# Antibody designs against a Sel1 repeat family protein

The target was a Sel1 repeat family protein from a Rhodospirillaceae bacterium.

Target sequence: MAGKTNKKRIMALYKLRKRAETGTAEDWLVLAQAYESGELNKPEPELAREAFRQAAQMGSTEARRHLASPD

Starting antibody Fv: VH: EVQLQQSGPELVKPGASVKISCKASGYTFTKSMINWVKQSPEKSLEWIGEMYTRAGKATYNQNFKAKATLTVDQSSSTAYMQLKSLTSEDSAVYYCARVSPGRGGGIPIPFAVWGTGTTVTVSS VL: DIQMTQSPASLSASVGATVTITCRTSENVDDELAWYQQRQGKSPQLLVYAASRLADGVPSRFSGSGSGTQYSLKINSLQSEDVARYYCQHDLFPPLTFGGGTQLEIK

This is the structural model for those sequences.
């Protein structure tokens, strides 16, 4: 059970990362939200912050608002 | 035209290090991933690792963690791989390869463009 | 790690023939499967990705098929320029792995 759950987590995060690294600000935002919520694993606040920064740099107004607030 | 131009061949002694370059042109360097692949003289292909060029971070094949270090220089659109503590088993052709954006927002295209290759020969 | 088993290891066929190269994976790769062609002395080139998507500029006589753990590359109307080594590869999750390759020759 745990091994299958970890593999599905790895696959899901890898797909999101590939999408973000070759995609748009929205793709980075989706990745950032996955890291922040911990829905696929545990919360990863440093990774989330970095992904939000990438989304903001690429033009996401939602990411800019997120980074400007205390959360 | 998307191109990945690699540095030229290396003839080195055991125990030395080499740094291979992979210069990208024809696309936005930070909108892709650069992978590195070893091709042995027996023609087998091994994945070495993947560089996320925007973040400057890499993921490695466990078998290469002690051998290879991946870096990027975003300002020159160049990826690098350093191989250390070279032995005859490291003699190979090394490729960089680009993962490209998908068509029409589709799935990313794995290893859509390959570099020109860099032959490393470790002499005894 | 996902093991990738290509067959045959080598094959020889006449110009105009139809040939099939297979790739068996040790676990389901969910169509995250690519095929590459490497001509002698050259870099590999992408032929097919996502199991069945033909890469830009690749002749339509190449096609990919399969699902789960069984995938195939088919070459219709074999031509002399198709002499090369062919590799399958998955990109489902790290580590990415390649098949052992298939050497195609014209007889």
């Amino acid at each position: 059970m745990a091994g299958k759950t970890n593999k599905k987590r790895i696959m899901a995060l890898y797909k999101l990362r590939k999408r973000a690294e070759t995609g748009t600000a929205e793709d980075w935002l989706v990745l950032a939200q996955a890291y922040e919520s911990g829905e696929l694993n545990k919360p990863e606040p440093e990774l989330a912050r970095e992904a939000f920064r990438q989304a903001a740099q690429m033009g996401s107004t939602e990411a800019r608002r997120h980074l400007a607030s205390p959360d | 035209e998307v191109q990945l131009q690699q540095s030229g061949p290396e003839l080195v002694k055991p125990g030395a290090s080499v740094k291979i370059s992979c210069k990208a042109s024809g696309y936005t360097f930070t909108k892709s991933m650069i992978n590195w692949v070893k091709q042995s003289p027996e023609k087998s292909l091994e994945w070495i690792g993947e560089m996320y060029t925007r973040a400057g971070k890499a993921t490695y094949n466990q078998n290469f963690k002690a051998k290879a270090t991946l870096t990027v220089d975003q300002s020159s659109s160049t990826a690098y791989m350093q191989l250390k503590s070279l032995t005859s088993e490291d003699s190979a052709v090394y490729y960089c390869a680009r993962v490209s954006p998908g068509r029409g927002g589709g799935i990313p295209i794995p290893f859509a463009v390959w570099g020109t290759g860099t032959t490393v020969t470790v002499s005894s | 790690d996902i093991q990738m088993t290509q067959s045959p290891a080598s094959l020889s066929a006449s110009v105009g023939a139809t040939v099939t190269i297979t790739c068996r994976t040790s676990e389901n790769v969910d169509d995250e499967l690519a095929w590459y062609q490497q001509r002698q002395g050259k870099s590999p080139q992408l032929l097919v990705y996502a199991a069945s998507r033909l890469a830009d500029g690749v002749p339509s006589r190449f096609s990919g098929s399969g699902s789960g753990t069984q995938y195939s590359l088919k070459i219709n109307s074999l031509q002399s320029e198709d002499v090369a080594r062919y590799y399958c590869q998955h990109d489902l999750f790290p580590p990415l792995t390649f098949g052992g390759g298939t050497q195609l020759e014209i007889k």

All structures and binding outcomes here were predicted by computer, and none was measured.

## Around target Lys18 and Arg19

The first design changed H:Ser100 to Ala and L:Glu32 to Arg (H: and L: mark the antibody's heavy and light chains, each numbered sequentially; target residues have no prefix). The serine had grazed Thr22, and the glutamate had formed a salt bridge with Lys18. If tested, this design would be expected to finish far behind the start. No reliable pose emerged, possibly because a positive charge now faced a lysine-rich surface.

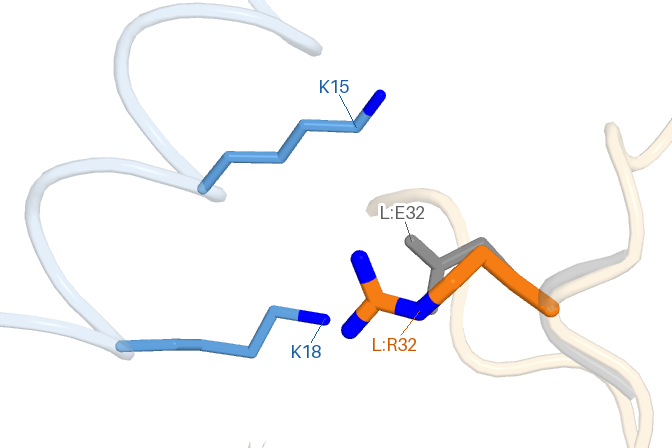
L:Glu32 to Arg near Lys15 and Lys18, overlaid on the earlier pose, with the old side chain gray, the new one orange and target residues blue. Dashes in these pictures mark polar contacts in a single prediction; the text follows the consensus of the predictions, so the two can differ.

The next design changed H:Ala55 to Leu, H:Gly106 to Tyr and L:Phe93 to Ala. The first two positions had brushed Arg17 and Arg19 respectively, while the phenylalanine had rested against Lys7, Ile10 and Met11. Following these substitutions, the modelled complex was far less stable. Its pose was uncertain; losing the ring's nonpolar contacts was one possible cause.

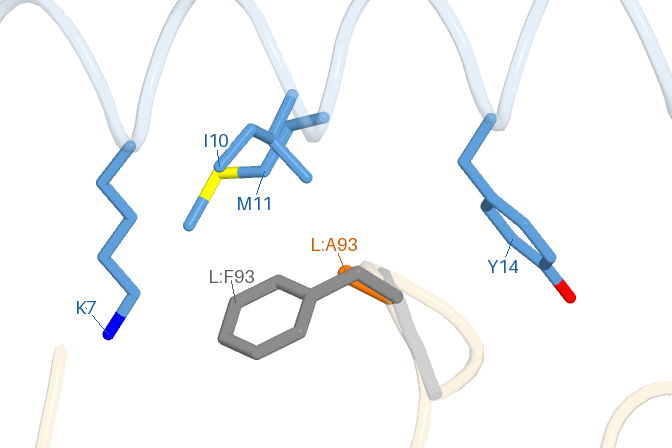
L:Phe93 to Ala, with Lys7, Ile10, Met11 and Tyr14.

## CDR-H2 and the target's Trp28 patch

H:Arg54 to Gly came with L:Leu92 to Trp. The arginine had lain against Trp28, Gln54 and Met58, hydrogen-bonding to Gln54, and the leucine had touched Met11. The pair probably impaired binding, by the prediction. The tryptophan kept Met11 and added a backbone hydrogen bond to Lys15, but the glycine only grazed Glu21. Uncovering Trp28 may have outweighed the gain.

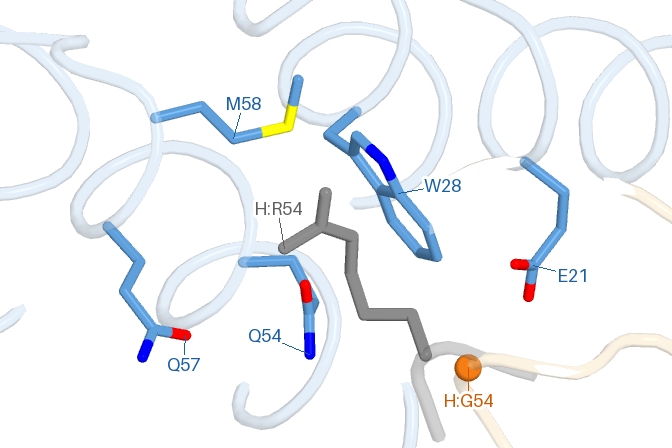
H:Arg54 to Gly, with Glu21, Trp28, Gln54 and Met58.

Another design changed H:Ala55 to Met, H:Lys57 to Glu and L:Glu32 to Asp. The alanine had been marginally near Arg17, while the lysine and glutamate had formed salt bridges with Glu50 and Lys18 respectively. In a test, this design would be expected to beat the start, and it became the running best. H:Met55 reached Trp28 and Glu50, H:Glu57 paired with Arg17, and L:Asp32 had no consistent partner. Added nonpolar contact and the new charge pairing could both have helped.

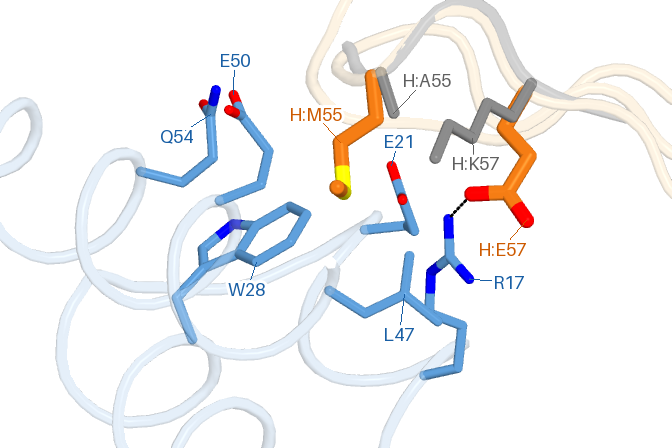
H:Ala55 to Met and H:Lys57 to Glu, with Arg17, Trp28, Leu47 and Glu50.

On that background, H:Tyr52 went to Gly and H:Arg54 to Ile. The tyrosine had leaned on Arg17 and Glu21; the arginine still contacted Trp28 and Gln54. Following these substitutions, the predicted complex was more stable, and both were carried forward. H:Ile54 kept Trp28 and Gln54 covered, and the backbones of H:Ile54 and H:Met55 now hydrogen-bonded to Glu21. H:Met55 also reached Leu47, and H:Glu57 bonded to Tyr35. Removing the ring may have let the loop settle around Glu21.

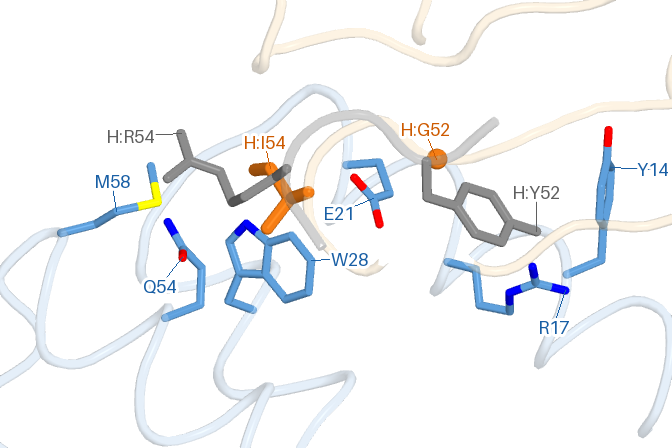
H:Arg54 to Ile and H:Tyr52 to Gly, with Arg17, Glu21, Trp28 and Gln54.

## CDR-L3 and the target's first helix

H:Thr53 to Asp was paired with L:Asp91 to Glu. The threonine's backbone had hydrogen-bonded to Glu21, and the aspartate had formed a salt bridge with Lys18. The pair was predicted to weaken binding and was dropped. Both interactions disappeared, as did a bond from H:Thr59 to Arg17. Glu21 plausibly repelled the new aspartate, while the longer glutamate may have fitted Lys18 poorly.

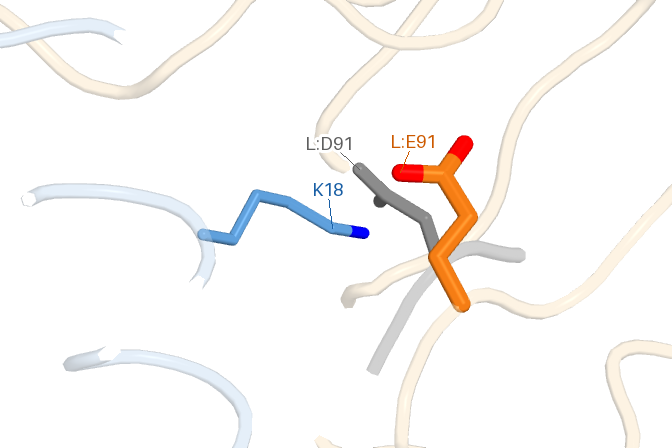
L:Asp91 to Glu, with Lys18.

Next came H:Ser100 to Ala, L:Leu92 to Tyr and L:Pro94 to Val, at positions that had grazed Thr22, touched Met11 and touched Tyr14, respectively. If tested, this design would be expected to trail the running best. All three kept their partners and L:Phe93 gained Ile10, so the contacts did not explain the decline.

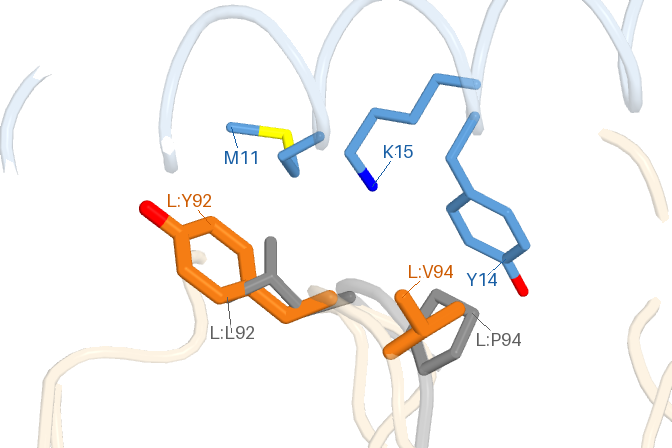
L:Leu92 to Tyr and L:Pro94 to Val, with Met11, Tyr14 and Lys15.

A further design changed H:Gly52 to Ile, L:Asp32 to Gly and L:Phe93 to Tyr. In the running best, the glycine lay just within reach of Glu21, the aspartate paired with Lys15, and the phenylalanine contacted Lys7 and Met11. With these substitutions, the computed complex was much less stable. It could not be placed reliably. A branched side chain at H:52 may have crowded the loop beside Glu21, though this was not isolated.

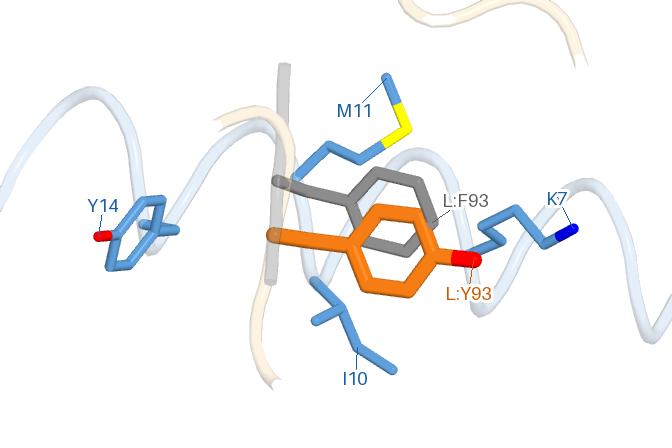
L:Phe93 to Tyr, with Lys7, Ile10, Met11 and Tyr14.

## The loops facing target Thr22 and Tyr14

H:Pro101 to Gln, H:Pro108 to Trp and L:Leu96 to Met were made together. H:Pro101 had touched Thr22, H:Pro108 had lain against Lys18 and Arg19, and the leucine had skimmed Tyr14. The prediction suggested little difference to binding, and the running best stayed. Both new heavy-chain residues hydrogen-bonded to Thr22, and the tryptophan also reached Lys15; the methionine remained peripheral. Loss of the salt bridge from L:Asp91 to Lys18 may have offset these gains.

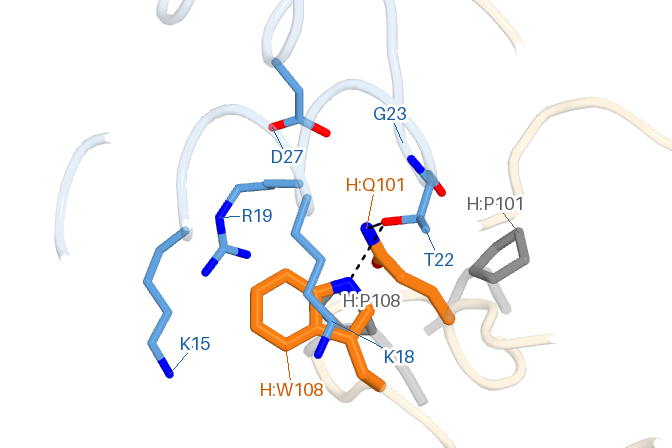
H:Pro108 to Trp and H:Pro101 to Gln, with Lys15, Lys18, Arg19 and Thr22.

H:Ala58 to Gly accompanied L:Pro94 to Met. The alanine had brushed Arg17, and the proline had rested on Tyr14. In a test, this design would be expected to fall behind the running best. The methionine kept Tyr14 and L:Asp91 gained a hydrogen bond to it, but H:Glu50 lost its hold on that ring, and H:Thr59 lost Arg17. Replacing a rigid proline and adding a flexible glycine may have unsettled this region.

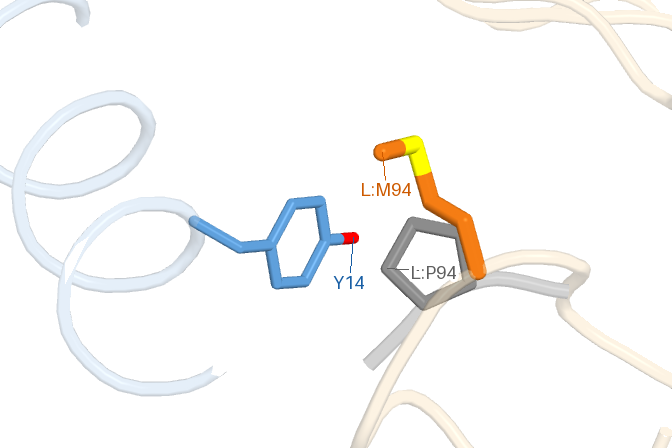
L:Pro94 to Met, with Tyr14.

H:Pro108 to Leu was then combined with L:Phe93 to Tyr. The proline had contacted Lys18 and Arg19, and the phenylalanine Lys7 and Met11. The resulting complex was predicted to be less stable. The tyrosine kept both partners and added a hydrogen bond to Lys7. The leucine traded Arg19 for Thr22, and H:Val99 lost Lys18, so a shifted CDR-H3 was a possible cause.

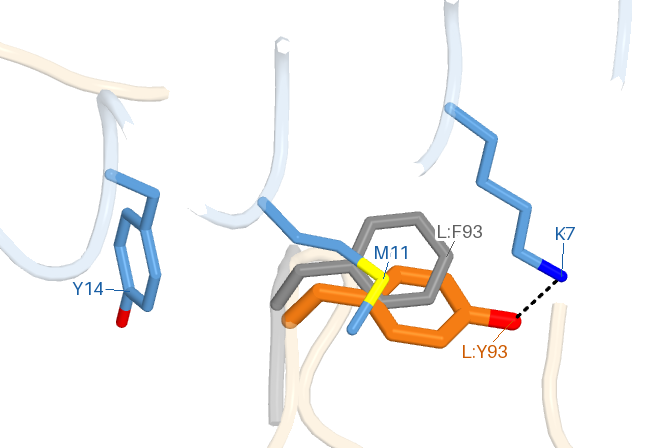
L:Phe93 to Tyr, with Lys7, Met11 and Tyr14.

## Target Glu21 and the neighboring lysines

H:Met33 to Tyr came with H:Pro108 to Gln. The methionine had lain against Lys18 and Glu21, and the proline against Lys18 and Arg19. Modelling suggested that the pair impaired binding. The tyrosine added Arg17, and the glutamine hydrogen-bonded to Thr22 and the Lys18 backbone. However, L:Glu27 and L:Phe93 both lost Lys7, suggesting that the larger residues had shifted the antibody.

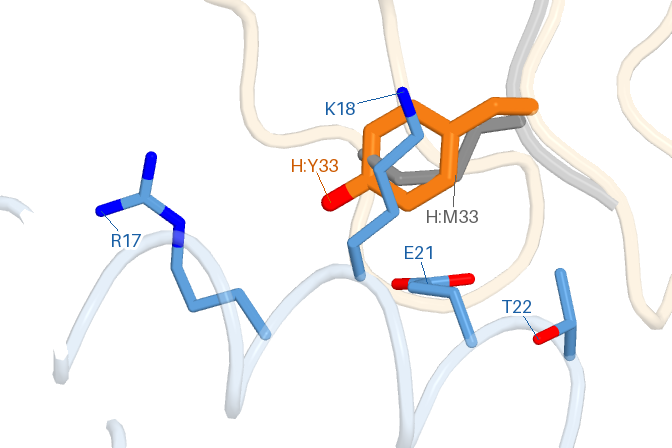
H:Met33 to Tyr, with Arg17, Lys18, Glu21 and Thr22.

Another design changed H:Ser32 to Lys and H:Pro101 to Arg. The serine had shared a backbone-to-backbone hydrogen bond with Glu21, and the proline had touched Thr22. If tested, it would be expected to do worse than the running best. The lysine lost that bond. The arginine paired with Asp27 and bonded to the Arg19 backbone, but sat near Arg19's positive charge. The lost bond and the repulsion could each have contributed.

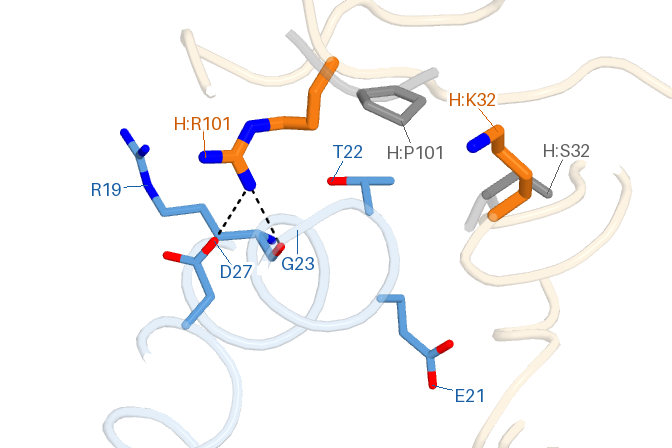
H:Pro101 to Arg and H:Ser32 to Lys, with Arg19, Glu21, Thr22 and Asp27.

H:Met33 to Leu was paired with L:Asp32 to Thr. The methionine had contacted Lys18 and Glu21, and the aspartate had bridged to Lys15. Following these substitutions, the modelled complex was more stable, and this became the running best. The leucine kept both partners, while the threonine had no lasting contact. The contacts offered no clear explanation, although leucine's lower flexibility might have helped.

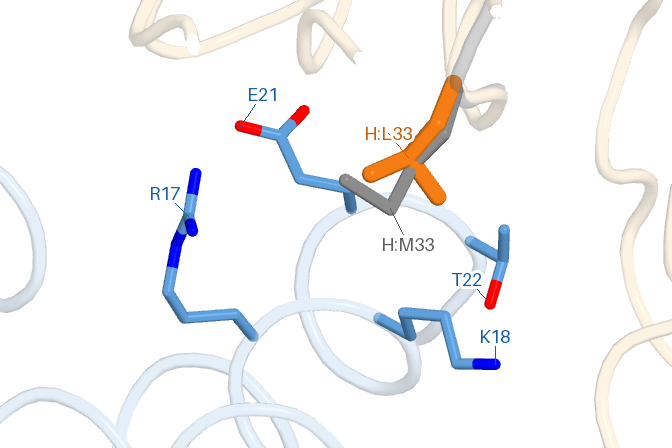
H:Met33 to Leu, with Arg17, Lys18, Glu21 and Thr22.

From there, H:Leu33 went to Gln and H:Thr53 to Asn. The leucine had touched Lys18 and Glu21, and the threonine's backbone had bonded to Glu21. This pair was predicted to impair binding severely. Those contacts survived, but H:Thr59 lost Arg17 and L:Leu96 lost Tyr14. Burying a polar amide at H:33 may have been costly, though the contacts hardly accounted for so large a drop.

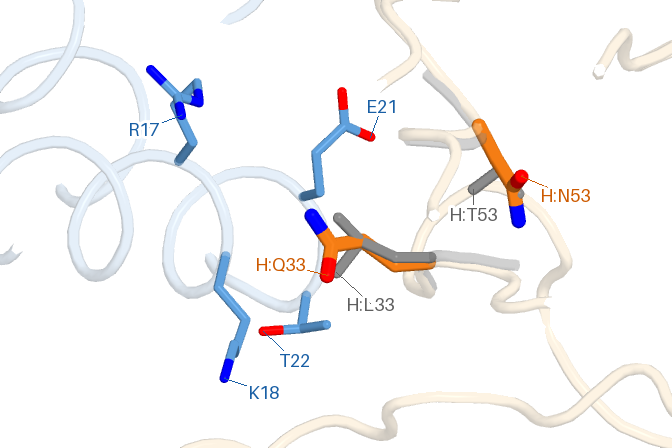
H:Leu33 to Gln and H:Thr53 to Asn, with Arg17, Lys18, Glu21 and Thr22.

H:Gly106 to Ile, L:Asp91 to Pro and L:Phe93 to Glu came together. The glycine had skimmed Arg19, the aspartate had paired with Lys18, and the phenylalanine had covered Lys7 and Met11. In a test, this design would be expected to trail the running best. The isoleucine stayed peripheral, and the proline made only a backbone bond to Lys18. L:Glu93 paired with Lys15 and H:Glu50 with Lys18, but L:Glu27 lost Lys7, L:Leu92 lost Met11 and L:Leu96 lost Tyr14. The new salt bridges apparently could not make up for the loosened light chain.

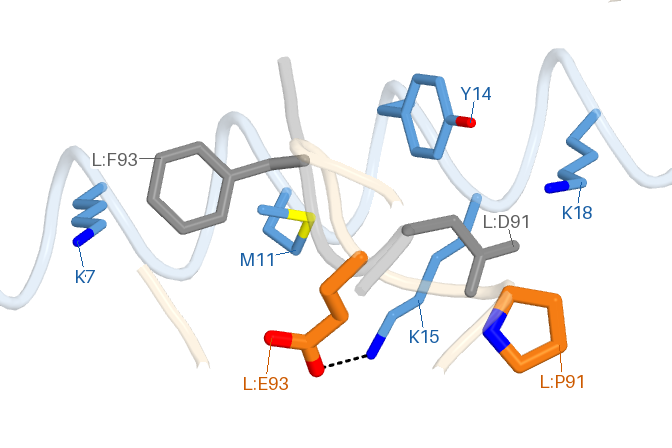
L:Phe93 to Glu and L:Asp91 to Pro, with Lys7, Met11, Lys15 and Lys18.

## The whole interface

The best design carried H:Leu33, H:Gly52, H:Ile54, H:Met55, H:Glu57 and L:Thr32. It had a confidently modelled interface and was predicted to bind far better than the start.

Final sequence: VH: EVQLQQSGPELVKPGASVKISCKASGYTFTKSLINWVKQSPEKSLEWIGEMGTIMGEATYNQNFKAKATLTVDQSSSTAYMQLKSLTSEDSAVYYCARVSPGRGGGIPIPFAVWGTGTTVTVSS VL: DIQMTQSPASLSASVGATVTITCRTSENVDDTLAWYQQRQGKSPQLLVYAASRLADGVPSRFSGSGSGTQYSLKINSLQSEDVARYYCQHDLFPPLTFGGGTQLEIK

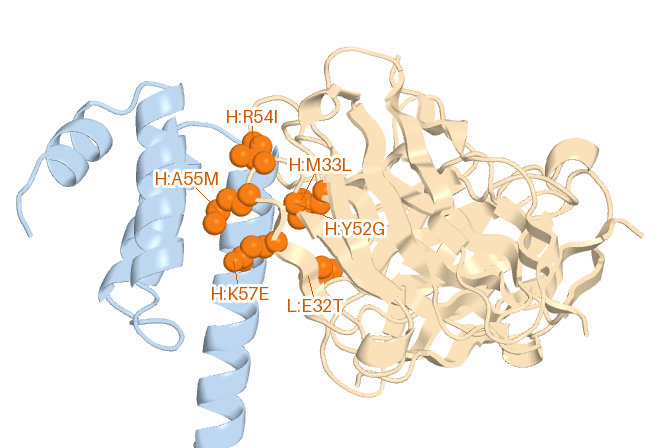
The final complex, with the target pale blue, the binder pale orange and side chains differing from the start as orange spheres.

The predictions favored backbone hydrogen bonds to Glu21 from H:Ser32 and H:53 to H:55, with glycine at H:52 probably making room. They favored nonpolar side chains at H:54 and H:55 over Trp28 and Leu47, and leucine at H:33 against Lys18 and Glu21. H:Thr59 held Arg17, while H:Glu57 ended up against Leu47 without its earlier salt bridge.

Along the first helix, the favored arrangement had acidic L:Glu27 and L:Asp91 opposite Lys7 and Lys18, with L:Leu92 and L:Phe93 covering Met11. H:Glu50, L:Pro94 and L:Leu96 surrounded Tyr14, and H:Pro101 and H:Gly105 met Thr22 and Arg19. L:32 did not need a salt bridge.

Because substitutions always came in groups, single-position lessons remained inferences. The predictions disfavored designs that added positive charge near Lys18 or Arg19, put an acid or amide at H:53, removed the side chain at H:54, or replaced L:Pro94 or L:Phe93. Extra contacts from bigger side chains generally brought no predicted gain when established ones were lost.